Biochemist: The target is a ferredoxin from Neobacillus cucumis, one of a family of small iron-sulfur electron carriers.

Its sequence is: MTKKFTIVDRDTCIACGACFVSAPEVFEYDDDGISFVYLDKNQGNVEIPEESIEDVIEAYDGCPSGSIKISNEPFNSDPGKFE

The starting design, a 94-residue minibinder, is: SNYLELLAVEVIDGVRVEFWREGDGVLARFFIRRGGRTYAFILRFWVENGRPMASMEIASAASRRESLRVMREYDEAARKIARRLKAEFRALRQ

This is the structural model for those sequences.
């Protein structure tokens, strides 16, 4: 069973709201509409709950700016860690 | 597409929500009343080129920033609405 982690690159997010709609248990947004993973305040170190993995993959696939990242390892607050 | 079919009208955590079928997709339209103003929001799922798509639209006269701040005050309701809308979308897709 492979663990999965997710983070938002808040510098490239265009505030469209799509990821919140796709994965409302995982993503939140600030007053400017910029998304973040609310589970751990966007550190990317909390495993995505099993029931939310499909939703997060949809958010990843549907992000127009490619700002949502997914990895089998923790991000340690660095959205670019595996790029 | 102008094909709209009303699926349900519900109150979720005090928020009145309309759920609609819109072509190959679904939408939820809901209203939050705060400070004598009404804020309107539309969440959508649809299929585009075989891919599921989602969006959030602010349909209020107030600024996007003010409207998002209001929606965050009703965060729990908004999350429940999104989850229910996704369930409707999945049911439509089989």
């Amino acid at each position: 069973m492979t663990k999965k982690f997710t983070i938002v690159d808040r510098d490239t997010c265009i505030a469209c709201g799509a990821c919140f709609v796709s994965a409302p248990e995982v993503f939140e947004y600030d007053d400017d509409g910029i998304s973040f993973v609310y589970l751990d305040k966007n550190q990317g170190n909390v495993e995505i709950p099993e029931e939310s993995i499909e939703d997060v993959i949809e958010a990843y696939d549907g992000c127009p700016s490619g700002s949502i990242k997914i990895s089998n390892e923790p991000f340690n607050s660095d959205p670019g860690k595996f790029e | 597409s102008n094909y709209l079919e009303l699926l349900a009208v519900e109150v979720i955590d005090g928020v009145r929500v309309e759920f609609w079928r819109e072509g190959d997709g679904v939408l939820a339209r809901f209203f939050i009343r705060r400070g004598g103003r009404t804020y309107a929001f539309i969440l959508r799922f649809w299929v585009e080129n075989g891919r599921p798509m989602a969006s959030m639209e602010i349909a209020s006269a107030a600024s996007r920033r003010e409207s998002l701040r209001v929606m965050r005050e009703y965060d729990e309701a908004a999350r429940k609405i999104a989850r229910r809308l996704k369930a409707e979308f999945r049911a439509l897709r089989q």

What is the site like?

Structural biologist: The target presents a hydrophobic patch, including Phe20, Val21, Pro24 and Tyr29, bordered by acidic side chains. The binder covers it with a long helix and two strands. All structures and binding effects here are computed, and none has been tested experimentally.

Biochemist: Each design builds on the best so far, the incumbent. The binder's helical Lys86 forms salt bridges with target Asp55 and Glu58 and hydrogen-bonds to the Ser22 backbone. How does Lys86Ala compare with the incumbent?

Structural biologist: Its predicted affinity falls far short, and no reliable bound arrangement emerges. Alanine has neither the reach nor the charge for those links, suggesting that this lysine is an anchor.

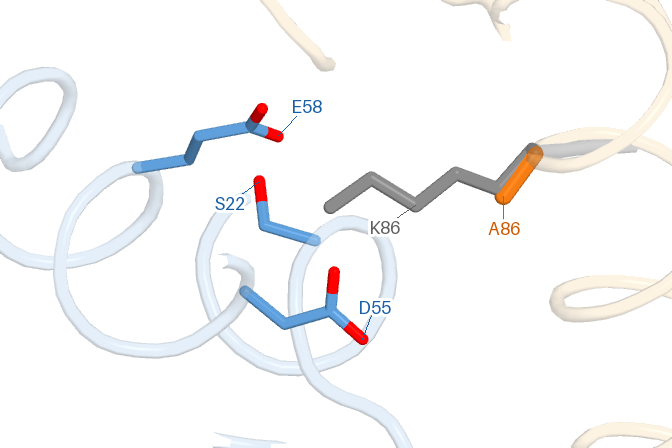
Lys86Ala laid onto the incumbent's pose near Ser22, Asp55 and Glu58, with the old side chain gray, the new one orange and target residues blue. Throughout, dashed lines are the polar contacts of just the one model drawn; some don't hold up in repeat predictions, and the text doesn't count them.

Biochemist: Early in the helix, Arg64 hydrogen-bonds to the backbone of target Ala15. Is Arg64Glu worse at binding?

Structural biologist: Yes, it is predicted to be worse. Glutamate finds no lasting partner, probably because it cannot donate that hydrogen bond and brings negative charge toward an acidic protein.

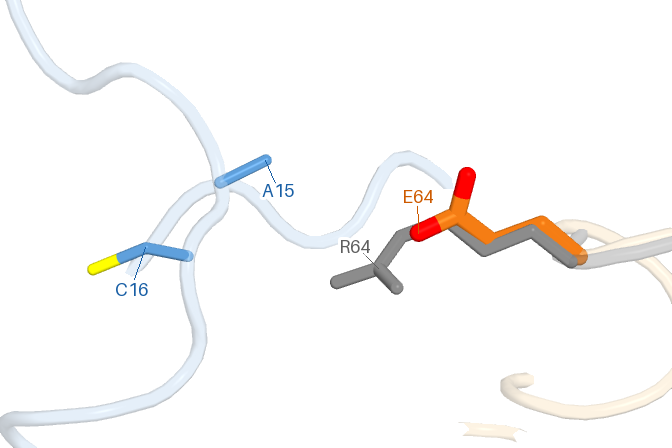
Arg64Glu beside target Ala15 and Cys16.

Biochemist: At the helix's other end, Arg90 pairs with target Glu54 and Asp55. Would Arg90Glu make binding worse or better?

Structural biologist: Worse, in the model. Both salt bridges disappear, and binder Lys86 stops packing against Asp55. Attraction has likely become repulsion.

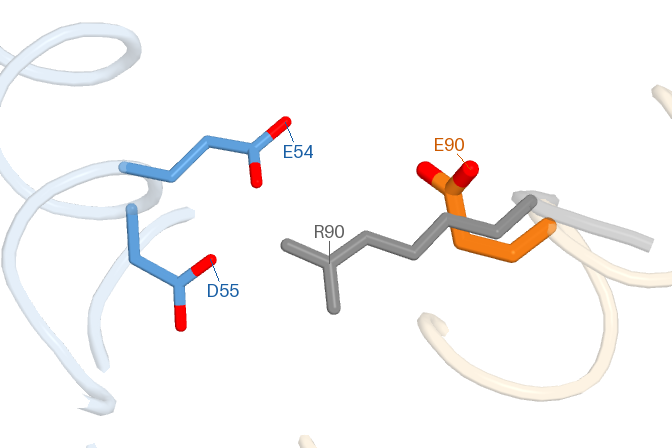
Arg90Glu beside target Glu54 and Asp55.

Biochemist: Strand residue Phe45 rests on target Val21 and Ser22, and helical Leu68 on target Tyr29. Do Phe45Tyr, Leu68Asp and Arg90Gln together weaken or strengthen the grip?

Structural biologist: They are predicted to weaken it greatly, leaving the docking uncertain. I suspect Asp68, which puts a charge against an aromatic ring near the target's acidic loop, but the changes are not separated.

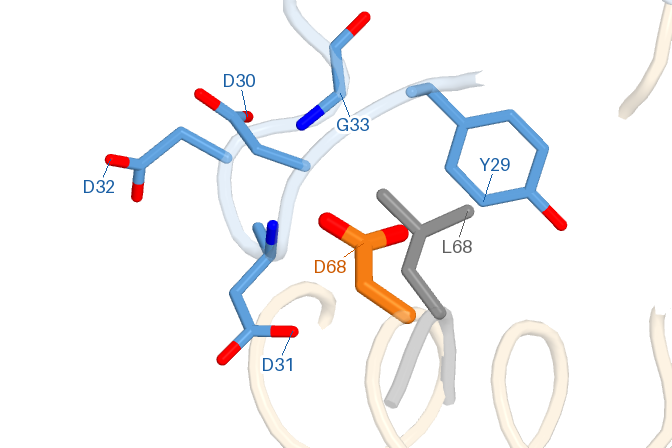
Leu68Asp laid onto the incumbent's pose near target Tyr29 and Asp30 to Gly33.

Biochemist: Mid-helix, Arg72 pairs with target Glu28 and Asp31, lies against Tyr29 and Asp30, and hydrogen-bonds to the Tyr29 backbone. Do Phe45Tyr, Arg72Trp and Arg90Ile give a stronger or weaker binder?

Structural biologist: Weaker, by prediction. Trp72 keeps the backbone bond and packs against target Phe20, Glu28 and Tyr29, while Tyr45 hydrogen-bonds to Glu58. Ile90 makes no stable contact. The gains apparently cannot repay the salt bridges of both arginines.

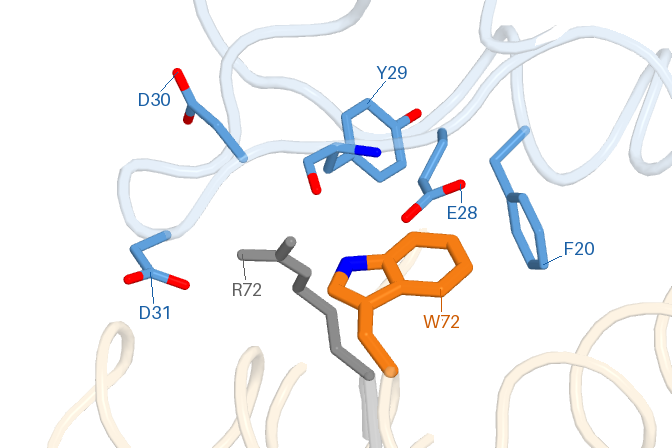
Arg72Trp among target Phe20, Glu28, Tyr29, Asp30 and Asp31.

Biochemist: Helical Arg65 pairs with target Asp32. How does Arg65Lys, combined with Phe45Arg over target Val21 and Ser22, compare?

Structural biologist: Its computed affinity closely matches the incumbent's. Lys65 preserves the pairing. Arg45 bonds to the target's Val21 backbone and pairs with Glu58, but binder Lys86 loses Glu58 and Ser22, and binder Arg69 loses Asp31. Gains and losses seem to cancel, and the incumbent stays.

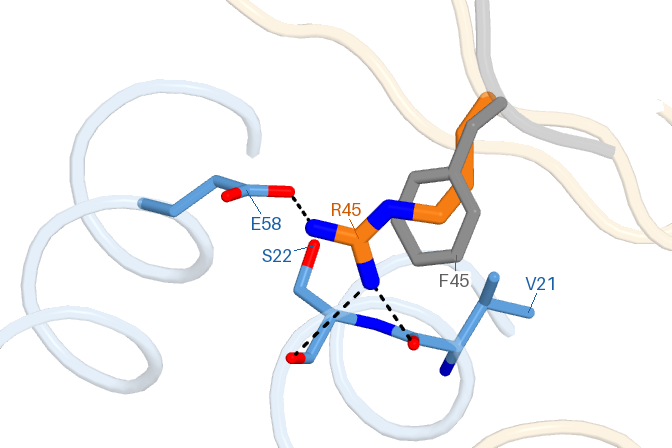
Phe45Arg near target Val21, Ser22 and Glu58.

Biochemist: On the strands, Arg44 grazes target Val21 and Ala54 packs against it. Is a design with Arg44Leu, Ala54Phe and Lys86Phe worse?

Structural biologist: Yes, far worse in the prediction, with no dependable binding mode. Losing the lysine's charged links could suffice, as the alanine variant suggests, though Phe54 may also crowd the target.

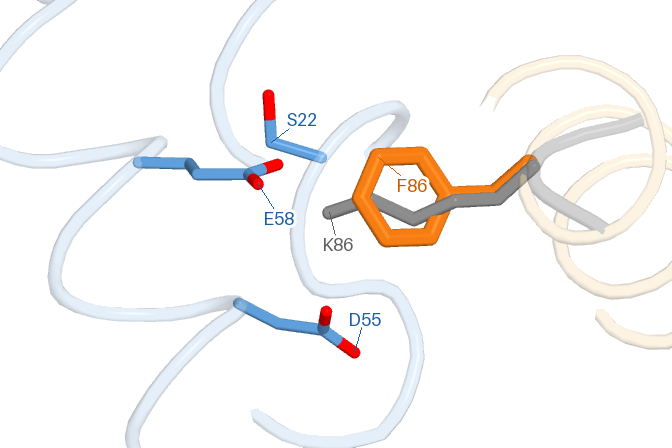
Lys86Phe laid onto the incumbent's pose near target Ser22, Asp55 and Glu58.

Biochemist: Helical Ala78 touches target Phe20. Would Ala78Val be worse or better?

Structural biologist: Neither, in modelled binding, so alanine stays. Valine meets the same ring, apparently fitting without adding anything useful.

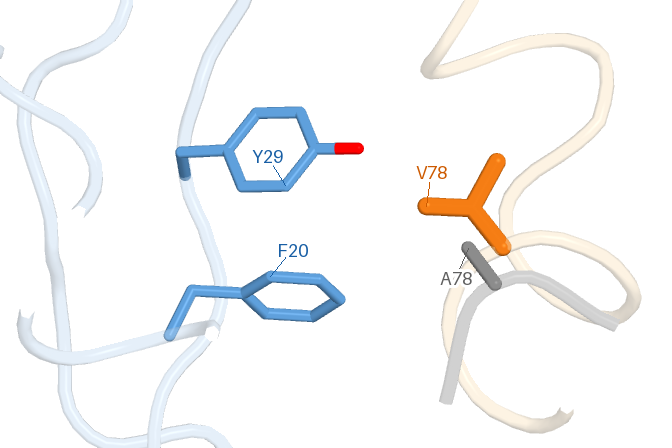
Ala78Val near target Phe20 and Tyr29.

Biochemist: A turn earlier, Asp75 sits close to target Glu28. Does Asp75Leu weaken or strengthen the grip?

Structural biologist: It strengthens the predicted grip, and this design becomes the incumbent. Leucine packs against target Phe20, Glu28 and Tyr29, and binder Met56 reaches Val21. Relieving like-charge repulsion while covering aromatic surface probably outweighs the contacts that binder Arg69, Arg79 and Arg83 give up.

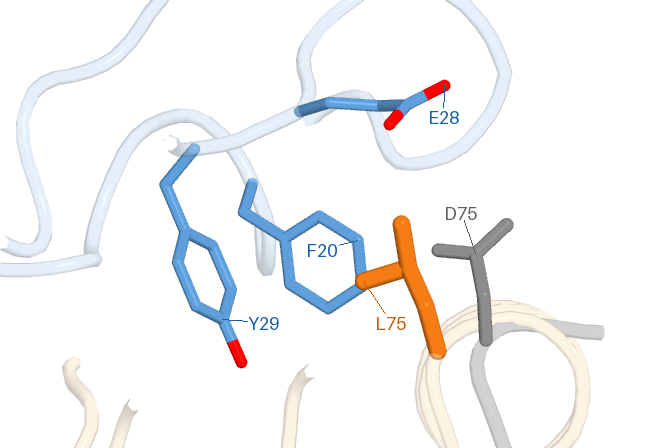
Asp75Leu among target Phe20, Glu28 and Tyr29.

Biochemist: Strand residue Leu43 packs on target Val21, beside Arg44, and helical Arg83 pairs with target Glu25. Are Leu43Trp, Arg44Tyr and Arg83Ala together stronger or weaker?

Structural biologist: Weaker, as computed. Trp43 adds contact with target Phe20 and Tyr44 still only brushes Val21, but binder Phe45 comes off Val21 and Ser22. Ala83 forfeits the salt bridge. Either that loss or tryptophan's bulk could be responsible.

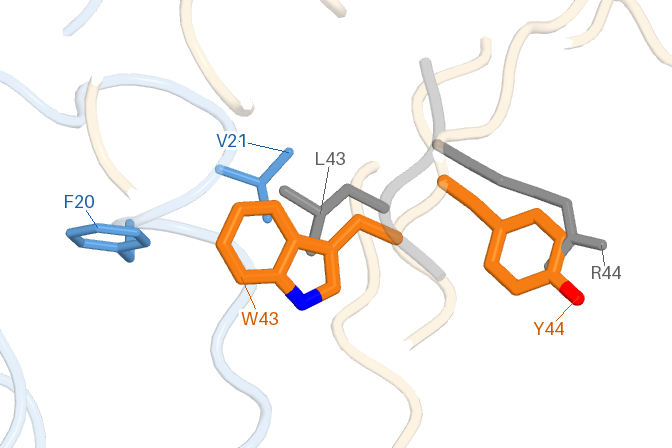
Leu43Trp and Arg44Tyr near target Phe20 and Val21.

Biochemist: Arg64 now bonds to the backbone of target Ala15 and Cys16, while Phe45 covers Val21 and Ser22. How does Phe45Leu with Arg64Tyr compare?

Structural biologist: It is predicted to be about equal, and is not kept. Leu45 still touches target Val21, and Tyr64 retains the Ala15 bond. Hydrogen-bond donation may matter more than positive charge at 64.

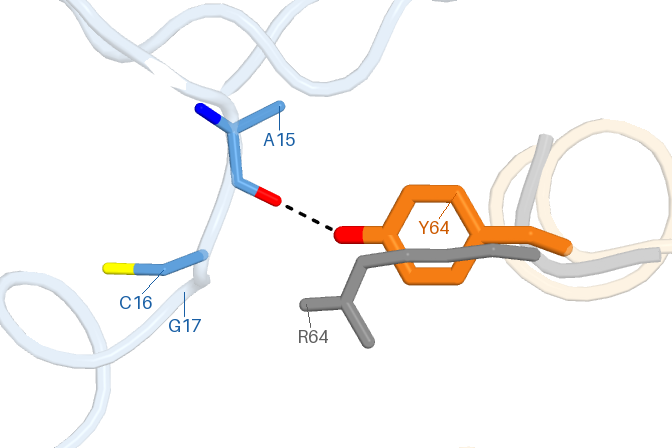
Arg64Tyr beside target Ala15, Cys16 and Gly17.

Biochemist: Helical Ala82 lies against target Pro24. Is Ala82Trp worse?

Structural biologist: Yes, predicted binding is much worse, and the complex cannot be modelled with confidence. The helix probably sits too close to the target here to admit an indole ring.

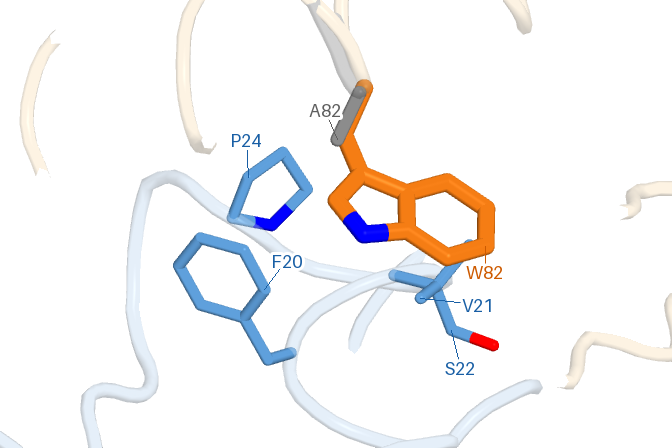
Ala82Trp laid onto the incumbent's pose near target Phe20, Val21, Ser22 and Pro24.

Biochemist: Helical Met71 touches target Tyr29, and Leu75 covers Phe20, Glu28 and Tyr29. Would Phe45Lys, Met71Arg and Leu75Asp be worse or better?

Structural biologist: Far worse, by prediction. Lys45 pairs with target Glu58 but abandons Val21 and Ser22, while Arg71 meets Phe20 and hydrogen-bonds to Tyr29. Asp75 again faces the like charge of Glu28, which likely explains part of the decline.

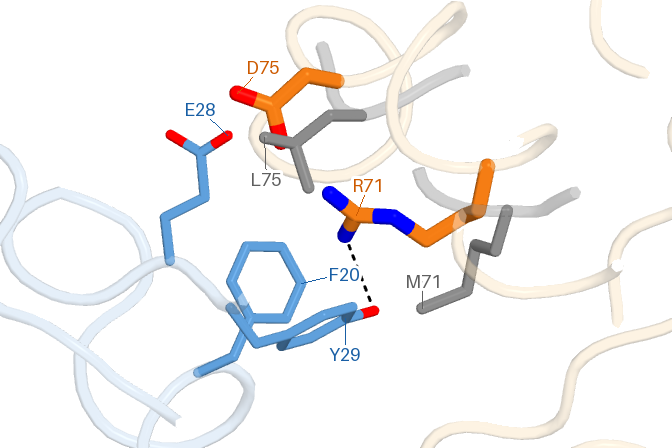
Leu75Asp and Met71Arg near target Phe20, Glu28 and Tyr29.

Biochemist: Arg72 currently holds target Tyr29, Asp30 and Asp31, and Arg64 holds Ala15 and Cys16. What do Arg64Gln and Arg72Ala do to the grip?

Structural biologist: They weaken it sharply in the model. Both replacements merely skim the target. Binder Arg69 regains its pairing with Asp31, but that seems too little to replace two sets of backbone bonds.

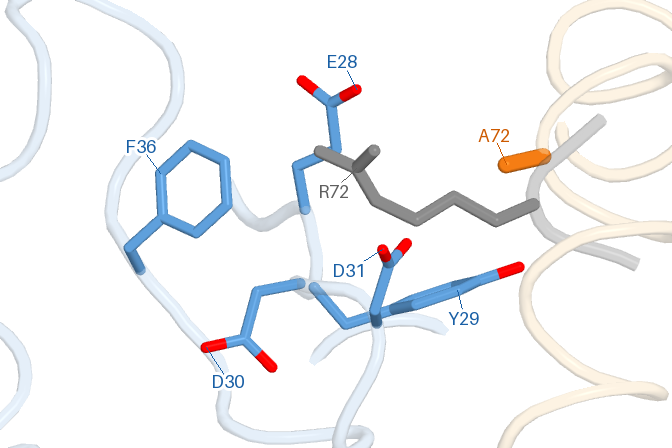
Arg72Ala near target Glu28, Tyr29, Asp30 and Asp31.

Biochemist: Suppose Arg72Ala comes instead with Phe45Trp and Leu75Met, both over the hydrophobic patch. Stronger or weaker?

Structural biologist: Weaker, as predicted. Trp45 and Met75 keep their predecessors' partners, whereas Ala72 loses steady contact with the target. That makes the missing arginine the likeliest cause.

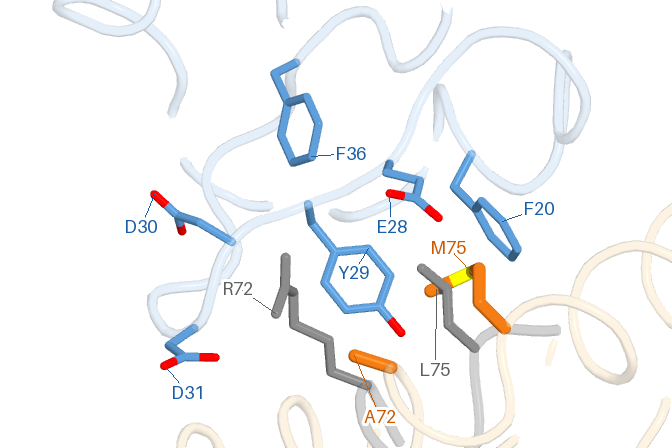
Leu75Met and Arg72Ala near target Phe20, Glu28, Tyr29, Asp30 and Asp31.

Biochemist: Neither strand residue Met53 nor loop residue Ser63 makes a lasting target contact. How does Met53Arg with Ser63Pro compare?

Structural biologist: It outperforms the incumbent in predicted affinity and replaces it. Arg53 forms a salt bridge with target Asp61, a plausible source of the gain. Pro63 stays clear of the target but might stiffen the loop, so the credit is uncertain.

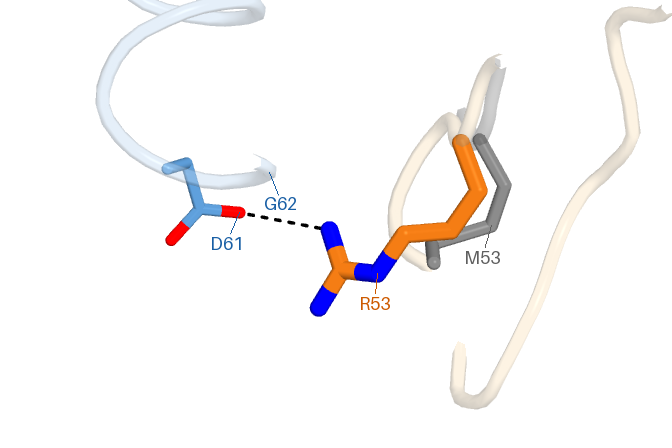
Met53Arg beside target Asp61 and Gly62.

Biochemist: With Arg53 paired to target Asp61 and Arg72 to Asp31, is Arg53Lys plus Arg72Gln worse?

Structural biologist: Yes, far worse by computation. Lys53 scarcely reaches target Asp61. Gln72 keeps its packing and backbone bond with Tyr29, yet loses Asp30 and Asp31. Arginine's reach and charge probably matter at one or both positions.

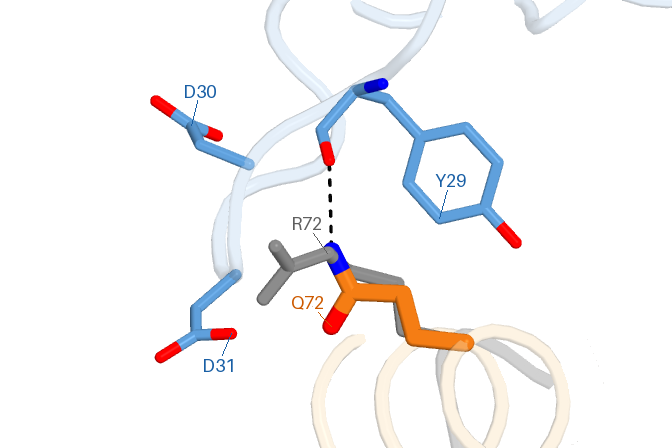
Arg72Gln near target Tyr29, Asp30 and Asp31.

Biochemist: Strand residue Arg51 also pairs with target Asp61, and Leu43 still rests on Val21. Would Leu43Val, Arg51His and Arg72Met be worse or better?

Structural biologist: Much worse, in the prediction. Val43 keeps target Val21, but His51 offers Asp61 only a hydrogen bond. Met72 packs against Tyr29 and Asp30 without arginine's polar links. Preserving the packing apparently cannot make up for lost charge pairs.

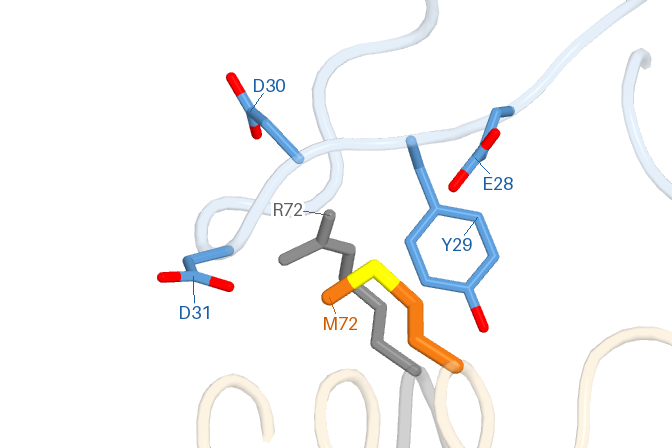
Arg72Met near target Glu28, Tyr29, Asp30 and Asp31.

Biochemist: Strand residue Ile32 has no regular target partner, while Leu43 and Phe45 share target Val21. Do Ile32Leu, Leu43Phe and Phe45His weaken or strengthen the grip?

Structural biologist: They strengthen the predicted grip, and all are kept. Phe43 spans target Phe20 and Val21, and His45 both packs against Val21 and bonds to its backbone. Binder Met56 gains Phe20 and Val21, and Ala54 gains Ser22, while Leu32 remains out of contact. The strands probably seat more snugly, though no single change can claim the credit.

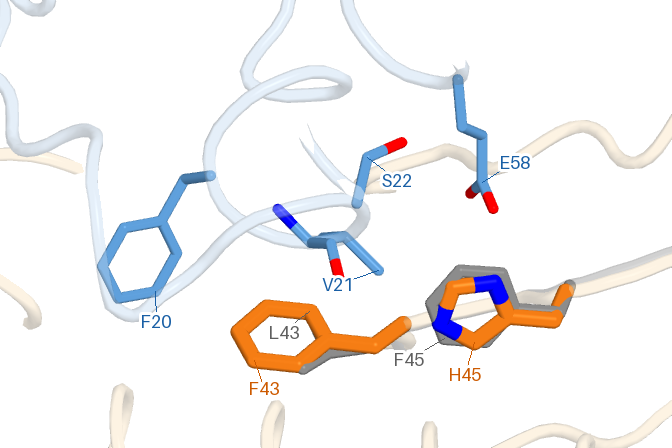
Phe45His and Leu43Phe near target Phe20, Val21, Ser22 and Glu58.

Biochemist: Which design is best overall?

Structural biologist: That last one, carrying Ile32Leu, Leu43Phe, Phe45His, Met53Arg, Ser63Pro and Asp75Leu. It is predicted to bind far better than the start, with a confidently modelled interface.

Its sequence is: SNYLELLAVEVIDGVRVEFWREGDGVLARFFLRRGGRTYAFIFRHWVENGRPRASMEIASAAPRRESLRVMREYLEAARKIARRLKAEFRALRQ

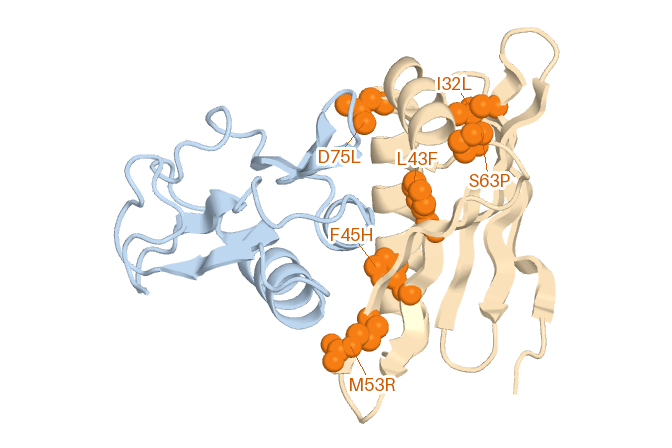
The final complex, with the target pale blue, the binder pale orange and side chains that differ from the start as orange spheres.

Biochemist: What does this target want from a binder?

Structural biologist: The predictions favor a hydrophobic center with a positive rim. Binder Phe43, Ala54, Met56, Leu68, Met71 and Leu75 cover target Phe20, Val21 and Tyr29. Position 82 needs to stay small against Pro24, whereas 78 accepts valine. Position 45 appears tolerant, with histidine supplying both packing and a backbone bond.

On the rim, they favor binder Lys86 at target Asp55 and Glu58, Arg90 at Asp55, Arg51 and Arg53 at Asp61, and a hydrogen-bond donor at 64. Binder Arg72 looks important around Tyr29 and Asp31, since every design replacing it fares worse, although always alongside other changes. Binder Arg65, Arg79 and Arg83 complete the rim at Asp32, Glu28 and Glu25. The models argue against acidic side chains at 64, 75 and 90, against bulk at 82, and against trading the rim's salt bridges for hydrophobic contact.